# Side-chain replacements in a nanobody against a HIT family hydrolase

The target is a HIT family hydrolase from Bacillaceae.

Target sequence: MFMDDCLGCRLAHKSEPVFIIYENNLISCILDHDPFGEGHVLILPKKHAEELTDLDEESAVAVFRAAQHLSTVIKRLYKPDGITLCQKRGIFNDLNHFHLHVIPRRQRQPFAAFFAEDAVLGNEETKRRLPLTQRELASALMLIQKES

Starting nanobody (VHH), numbered sequentially along the chain: QVQLQESGGGLVQAGGSLRLSCAASGRTSGIFMMGWYRQAPGKEREFVATIFLTGATFYADSVKGRFTISRDNAKNTVYLQMNSLKPEDTAVYYCAADAVVGNAENTPNPYTIYWGQGTQVTVSS

In silico complex, binder last:
């Protein structure tokens, strides 16, 4: 199977236009192009995996360590009311490639729209801010390392 | 083009306080964070503190609890309040501003750092 046959693989390897905020040899962290809220991030393994059970141990650890760091910087930058981590499986995974959502939540923003099968969230202001959000998150991820 | 003007440096006794200011002028609309770095003689420039447009702050461990960064968005100015100063805080302090200078997807390097000329802080024992 060529990387061209999997959109998730192309996103993870930057073969499509993406708002990358972090990567290493195992994973890529990119902004969702149709974000639920400011700082909505996808964490993708670079190795093709369709489901959680396909992840090897190294990739699974890298995904969750990234989720920990992302949660820290999202809280400090955007002060959401909470953070939801989730993944969709099977017919509900539109990429056919494992990815973990890191979703900032607001108490007064209904979450049901995220689960709608054909939903385009259409948060145009958040979408317009993606280039700025990319730089903020990438910079904050680097700065938390310097706080050690 | 962004220009950064530092002020507030000087000589102070150990245990004393100073307040640094940095005013940004020019094409400031792309600035998303501003901060302070310092360089002691014979050493590499090191991170001190930064503040994001969102208000989020980050501090080097060596200054946490003693230094406070703040911002006046209306004036594009950041401040560094330095309390409980120690001789090891002696350095040239540089203001830095980080900016997005174009569309990320269409610009090969859409990110740039602007630096001030520096202001000397000397802490005597």
């Amino acid at each position: 199977m060529f990387m061209d046959d999997c959109l998730g693989c192309r996103l993870a390897h930057k073969s499509e236009p993406v708002f990358i905020i972090y990567e290493n040899n195992l994973i890529s962290c990119i902004l969702d192009h149709d974000p639920f809220g400011e700082g909505h991030v996808l964490i993708l393994p670079k190795k093709h995996a369709e489901e959680l059970t396909d992840l090897d141990e190294e990739s699974a650890v890298a995904v969750f360590r990234a989720a920990q760091h992302l949660s820290t910087v999202i809280k400090r930058l955007y002060k959401p009311d909470g953070i939801t981590l989730c993944q969709k499986r099977g017919i509900f995974n539109d990429l056919n490639h494992f990815h973990l959502h890191v979703i900032p939540r607001r108490q007064r923003q209904p979450f049901a729209a995220f689960f709608a099968e054909d939903a385009v969230l259409g948060n145009e202001e958040t979408k317009r801010r993606l280039p700025l959000t990319q730089r903020e998150l990438a910079s904050a991820l680097m700065l938390i390392q310097k706080e050690s | 083009q962004v220009q950064l003007q530092e002020s507030g440096g000087g000589l102070v006794q150990a245990g004393g306080s100073l307040r640094l200011s940095c005013a940004a002028s020019g094409r400031t609309s792309g600035i998303f964070m501003m901060g302070w770095y310092r360089q002691a003689p014979g050493k590499e420039r090191e991170f001190v503190a930064t503040i994001f447009l969102t208000g989020a702050t980050f501090y080097a461990d060596s200054v946490k609890g003693r230094f406070t960064i703040s911002r006046d968005n209306a004036k594009n100015t950041v401040y560094l309040q330095m309390n409980s100063l120690k001789p090891e805080d002696t350095a040239v302090y540089y203001c830095a501003a980080d900016a997005v200078v174009g569309n990320a997807e269409n610009t090969p390097n859409p990110y740039t750092i602007y630096w001030g000329q520096g202001t000397q802080v000397t802490v005597s024992s």

All structures and outcomes here come from computed predictions of the interface, not from measured affinities.

## Step 1: A56F+A104Y

With A56F+A104Y, the nanobody is predicted to bind far worse than the starting design. A56 in CDR2 rests against target L77, while A104 in CDR3 only grazes target Q134 and R135. The variant cannot be placed reliably on the target. An aromatic ring may be too bulky at either site, but the pair does not tell us which.

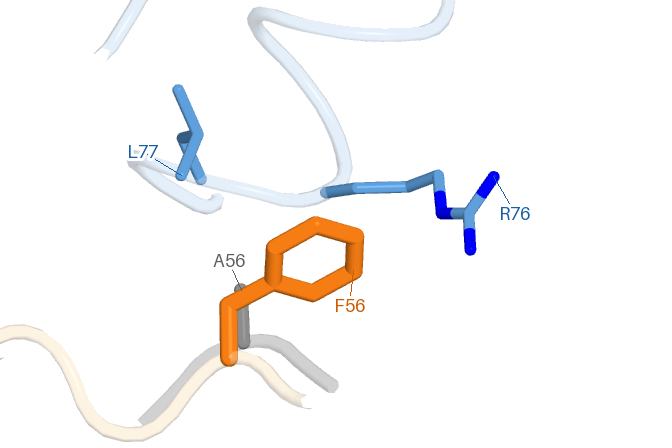
A56F beside target R76 and L77, with the old side chain gray, the new one orange and target residues blue. Throughout, dashed lines are the polar contacts of just the one model drawn; only those that persist from model to model count as bonds in the text.

## Step 2: T57E+F58E

Predicted binding is greatly reduced by T57E+F58E. In CDR2, T57 hydrogen-bonds through its backbone to target R76, and F58 lies across a helical surface formed by target R76, A140, L143, I144 and E147. No dependable complex emerges. Putting a carboxylate on that largely nonpolar patch, close to target E147, is a plausible cause, although T57E may contribute.

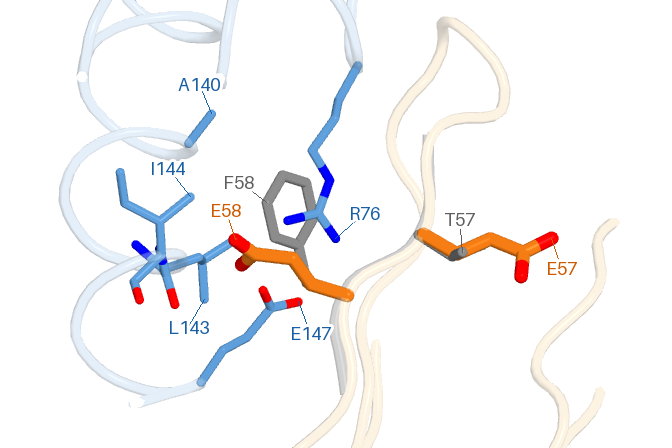
T57E+F58E laid onto the earlier pose, with target R76, A140, L143, I144 and E147.

## Step 3: P108A

P108A leaves predicted binding essentially unchanged. Neither proline nor alanine at this CDR3 position makes a persistent contact with the target, and the starting design remains the running best.

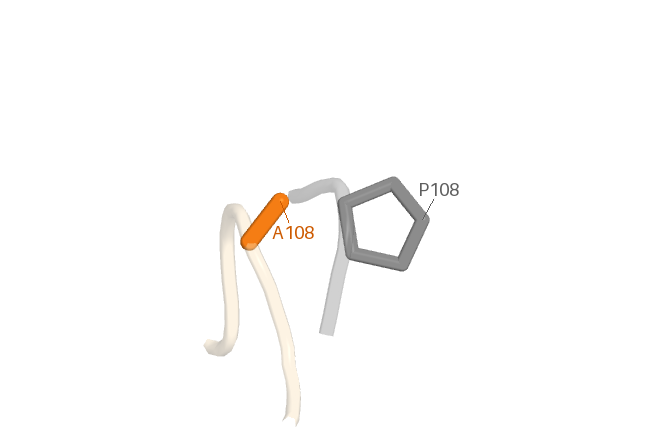
P108A, with the old binder laid onto the new pose and no target residue near enough to draw.

## Step 4: T54V+F58Q

The T54V+F58Q variant is predicted to bind much worse, and its position on the target is uncertain. Valine lacks the hydroxyl with which binder T54 hydrogen-bonds to the backbone of target L77. Glutamine substitutes a flexible, polar amide for the ring covering target L143 and I144. Either loss could matter.

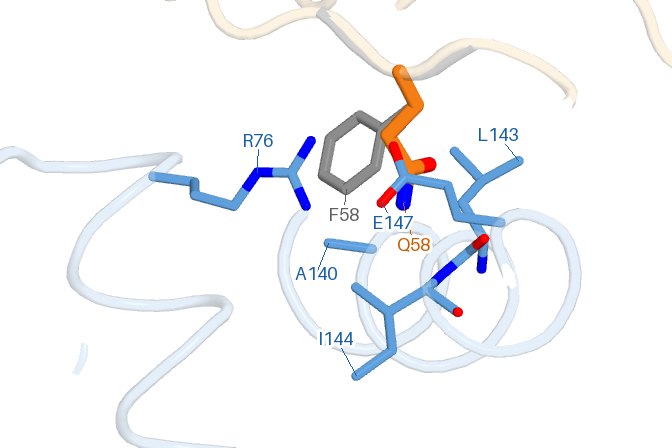
F58Q laid onto the earlier pose, with target R76, A140, L143, I144 and E147.

## Step 5: A56I

A56I reduces predicted binding. Where alanine sits against target L77, isoleucine only brushes target R76 and K79. Binder T54 also loses its hydrogen bond, F52 its contact with target S139, and P110 its contact with target R135. The branched side chain probably disturbs the seating of CDR2, and a preference for a small residue would also fit step 1.

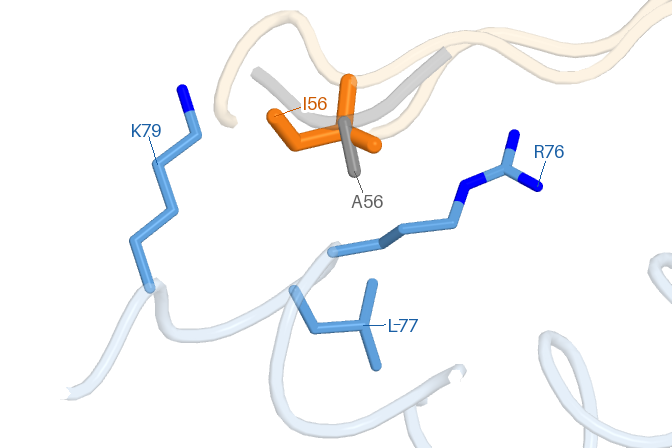
A56I with target R76, L77 and K79.

## Step 6: F58Y

The nanobody is predicted to bind worse with F58Y. Tyrosine keeps the contacts with target R76, L143, I144 and E147 but loses A140, and binder P110 comes away from target R135. The only chemical difference is a hydroxyl, which suggests that this patch has little tolerance for added length or polarity.

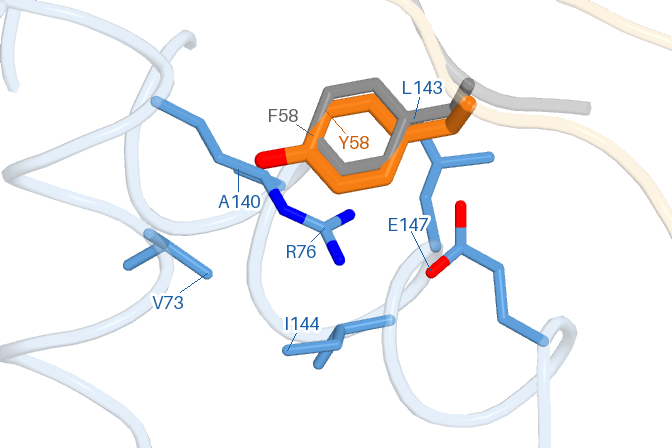
F58Y among target V73, R76, A140, L143, I144 and E147.

## Step 7: T54D+E105F

T54D+E105F sharply reduces predicted binding. Aspartate cannot donate a hydrogen bond to the backbone of target L77 as threonine can, and phenylalanine brings a rigid ring to where binder E105 meets target F19. With no trustworthy model of this complex, the two effects cannot be separated.

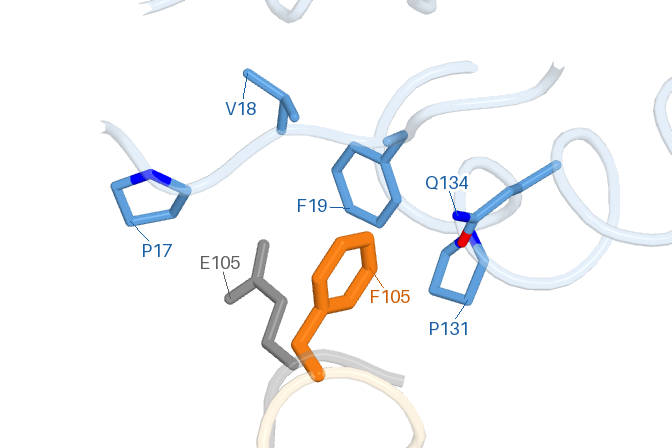
E105F laid onto the earlier pose, with target P17, V18, F19, P131 and Q134.

## Step 8: T54S+E105D

Predicted binding is about the same with T54S+E105D. The nanobody shifts, and S54 only skims target R76, L77 and K79, without the former hydrogen bond. D105 gives up the contact with target F19, and binder P110 leaves target R135. The contacts do not explain why these losses cost so little. The starting design is still the running best.

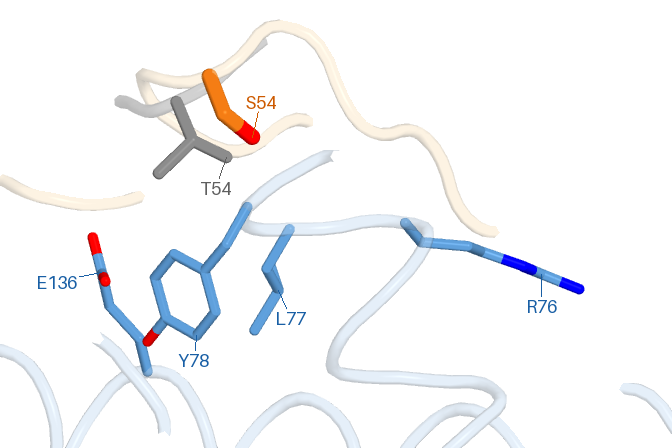
T54S with target R76, L77, Y78 and E136.

## Step 9: F52I+P110V

Combining F52I+P110V gives a design predicted to bind far worse. F52 in CDR2 nestles among target L77, E136, S139, A140 and L143, while P110 in CDR3 leans on target R135. The variant finds no convincing placement, which could reflect the missing aromatic ring, the loss of proline's rigidity, or both.

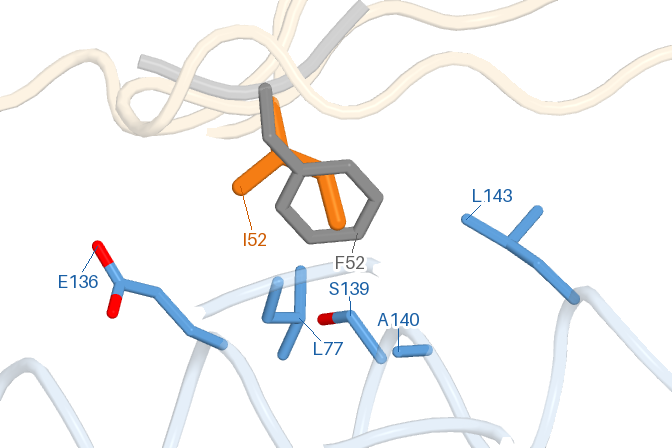
F52I with target L77, E136, S139, A140 and L143.

## Step 10: F52I

On its own, F52I greatly reduces predicted binding. Isoleucine reaches target L77 and E136 but no longer S139, A140 or L143. The nanobody moves, its M33 leaves target L143, and its T54 and A56 lose their interactions with target L77. F52I is thus enough for a large loss without P110V, probably because the broad ring is needed to bridge the target's helices.

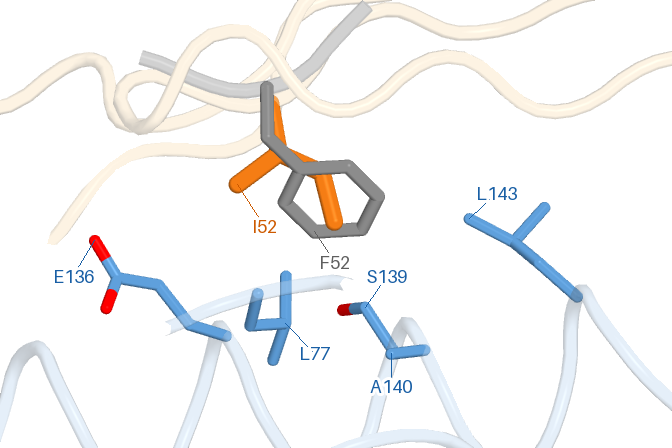
The single replacement F52I against target L77, E136, S139, A140 and L143.

## Step 11: T107D

Predicted binding is improved by T107D, and this variant becomes the running best. T107 has no lasting target contact, whereas D107 hydrogen-bonds through its backbone to target Q134.

Neighboring CDR3 residues engage too. The backbones of A104 and N106 bond to target Q134 and K14, respectively, and E105 settles against target V18, although Y111 leaves target R135. Because the new hydrogen bonds use the binder's main chain, aspartate probably helps by favoring a loop shape that fits the target.

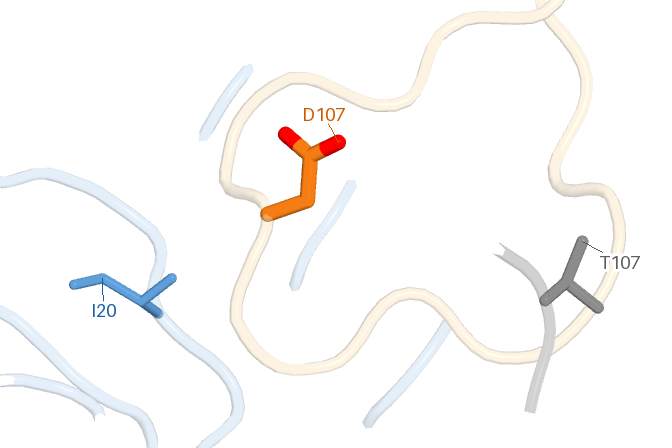
T107D near target I20, with the old binder laid onto the new pose.

## Step 12: Y111F

Adding Y111F leaves predicted binding roughly unchanged. In the running best, Y111 lies against target S139 and M142. Phenylalanine instead meets target P131, L132 and R135 in a shifted complex. Meanwhile binder V100 loses target L132 and R135, and A104 loses its bond to target Q134. Gains and losses seem to cancel, and the replacement is not kept.

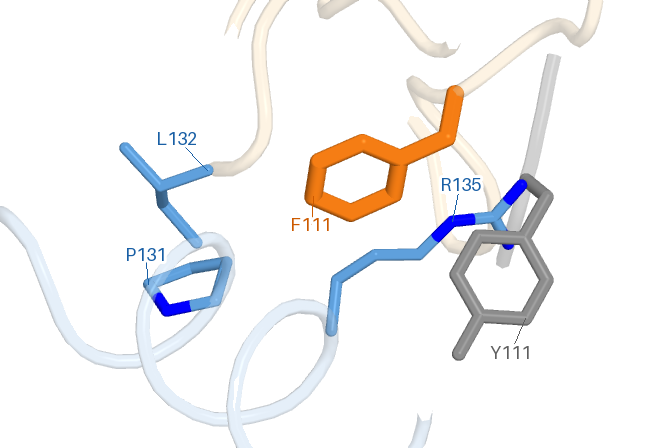
Y111F with target P131, L132 and R135, the old binder laid onto the new pose.

## Step 13: F52P

With F52P, the design is predicted to bind much worse, and no reliable complex is found. Proline is unlikely to span the surface from target L77 to L143 as phenylalanine does, and its constrained backbone may also distort CDR2.

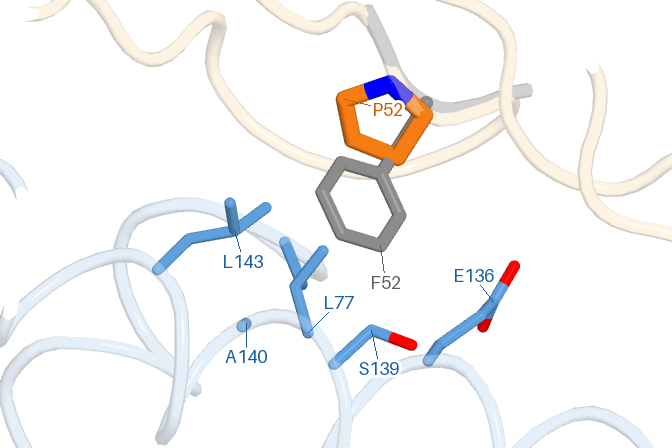
F52P laid onto the earlier pose, with target L77, E136, S139, A140 and L143.

## Step 14: F52K

F52K brings a large reduction in predicted binding, again without a well-defined placement. Lysine could in principle pair with target E136, but the ring it replaces also covers the nonpolar target residues L77, A140 and L143. Together with isoleucine and proline, this result points to a need for a broad, flat hydrophobic group.

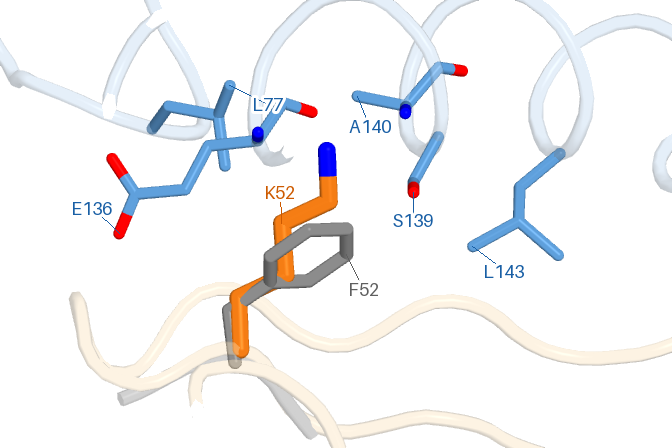
F52K laid onto the earlier pose, with target L77, E136, S139, A140 and L143.

## Step 15: F58T

The F58T variant is predicted to bind far worse, and its binding mode is unresolved. Threonine is presumably too short and polar to cover target A140, L143 and I144. Since removing this ring alone is so costly, its removal could also account for steps 2 and 4.

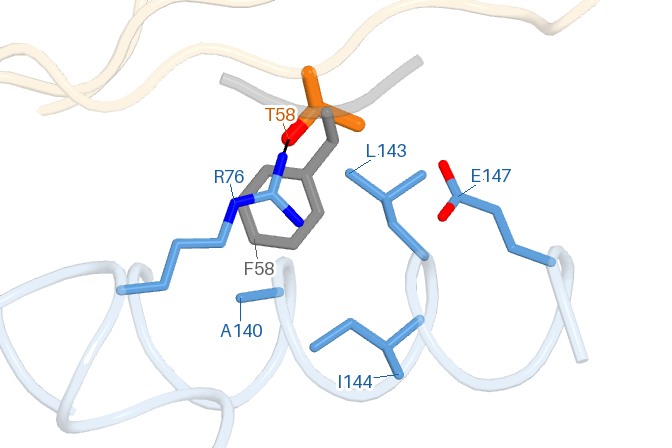
F58T with target R76, A140, L143, I144 and E147.

## Step 16: L53R+Y59R

L53R+Y59R improves predicted binding, and both replacements join T107D in the running best. L53 makes no regular target contact, but R53 forms salt bridges with target E38 and E136 and lies along L132, despite the nearby positive charge of target R129. R59 keeps the backbone hydrogen bond that tyrosine makes to target E147.

Elsewhere, binder T54 gains contact with target Y78, while T50 loses target L143 and N106 loses target K14. The salt bridges are the likeliest source of the gain, though neither replacement is tested alone.

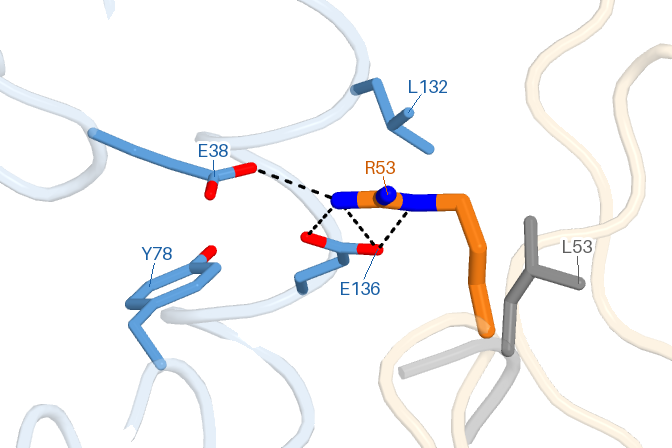
L53R with target E38, Y78, L132 and E136.

## Step 17: R59H+N106M

After R59H+N106M, predicted binding is effectively unchanged, so the running best stands. H59 bonds to target E147 just as arginine and tyrosine do, as expected of a main-chain interaction. M106 loses the contact that asparagine has with target P17, while binder T50 regains target L143.

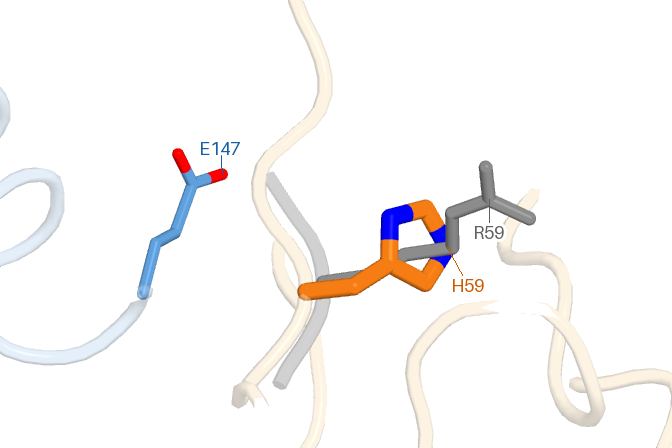
R59H beside target E147.

## Step 18: P108A+Y111D

With P108A+Y111D, the nanobody is predicted to bind better, and both replacements are kept. Unlike proline, A108 tucks against target I20 and I21. Y111, which at this point rests on target R135, gives way to an aspartate with no stable target contact. The backbone of binder A99 now bonds to target R135, E105 pairs main chain to main chain with target I20, and T50 returns to target L143.

CDR3 seems to settle more closely once both rings are gone. P108A alone is neutral in the starting design, so the gain may come from Y111D, from the pair, or from alanine acting with the replacements kept since.

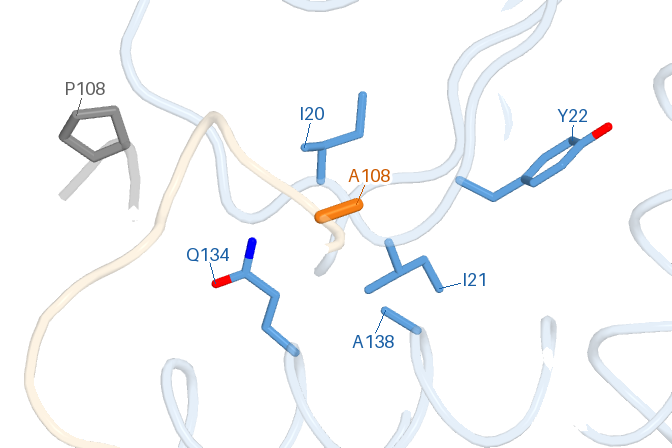
P108A with target I20, I21, Y22, Q134 and A138, the old binder laid onto the new pose.

## The final design: L53R+Y59R+T107D+P108A+Y111D

The best design overall carries these five replacements. It is predicted to bind far better than the start, and its interface is modelled with confidence.

Final sequence: QVQLQESGGGLVQAGGSLRLSCAASGRTSGIFMMGWYRQAPGKEREFVATIFRTGATFRADSVKGRFTISRDNAKNTVYLQMNSLKPEDTAVYYCAADAVVGNAENDANPDTIYWGQGTQVTVSS

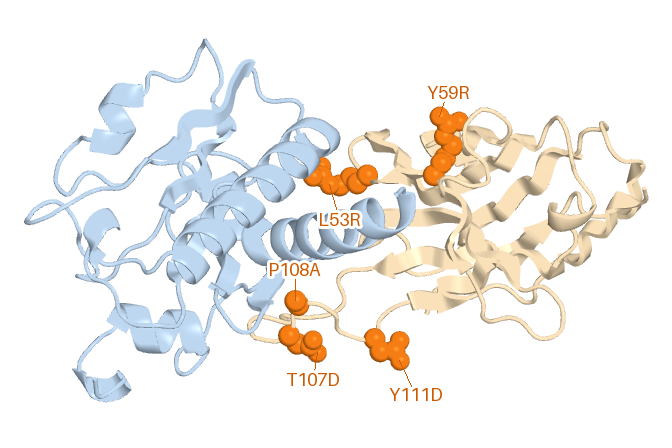
The whole final complex, with the target pale blue, the binder pale orange and side chains that differ from the start as orange spheres.

## What this target wants from a binder

Above all, the predictions favor phenylalanines at binder positions 52 and 58, covering the target's helical surface around L77, A140, L143 and I144. Beside them, they favor a small residue at 56 and, judging from a paired replacement, an arginine at 53 that reaches target E38 and E136. Position 59 acts through its backbone and appears to accept several side chains.

In CDR3, the predictions favor a loop that offers its main chain to target K14, V18, I20, Q134 and R135. Aspartate at 107 appears to support that shape, even though it has no steady contact of its own in the final complex, and so does alanine at 108 combined with aspartate at 111. Target R135 is a focus of the final interface, forming a salt bridge with binder D98 and contacting F32, A99, V100, P110 and T112.

The predictions argue against replacing either CDR2 phenylalanine, even with tyrosine at 58, and against adding bulk at 56. At 54, threonine or serine is the safer choice, since valine and aspartate appear only in pairs predicted to bind far worse.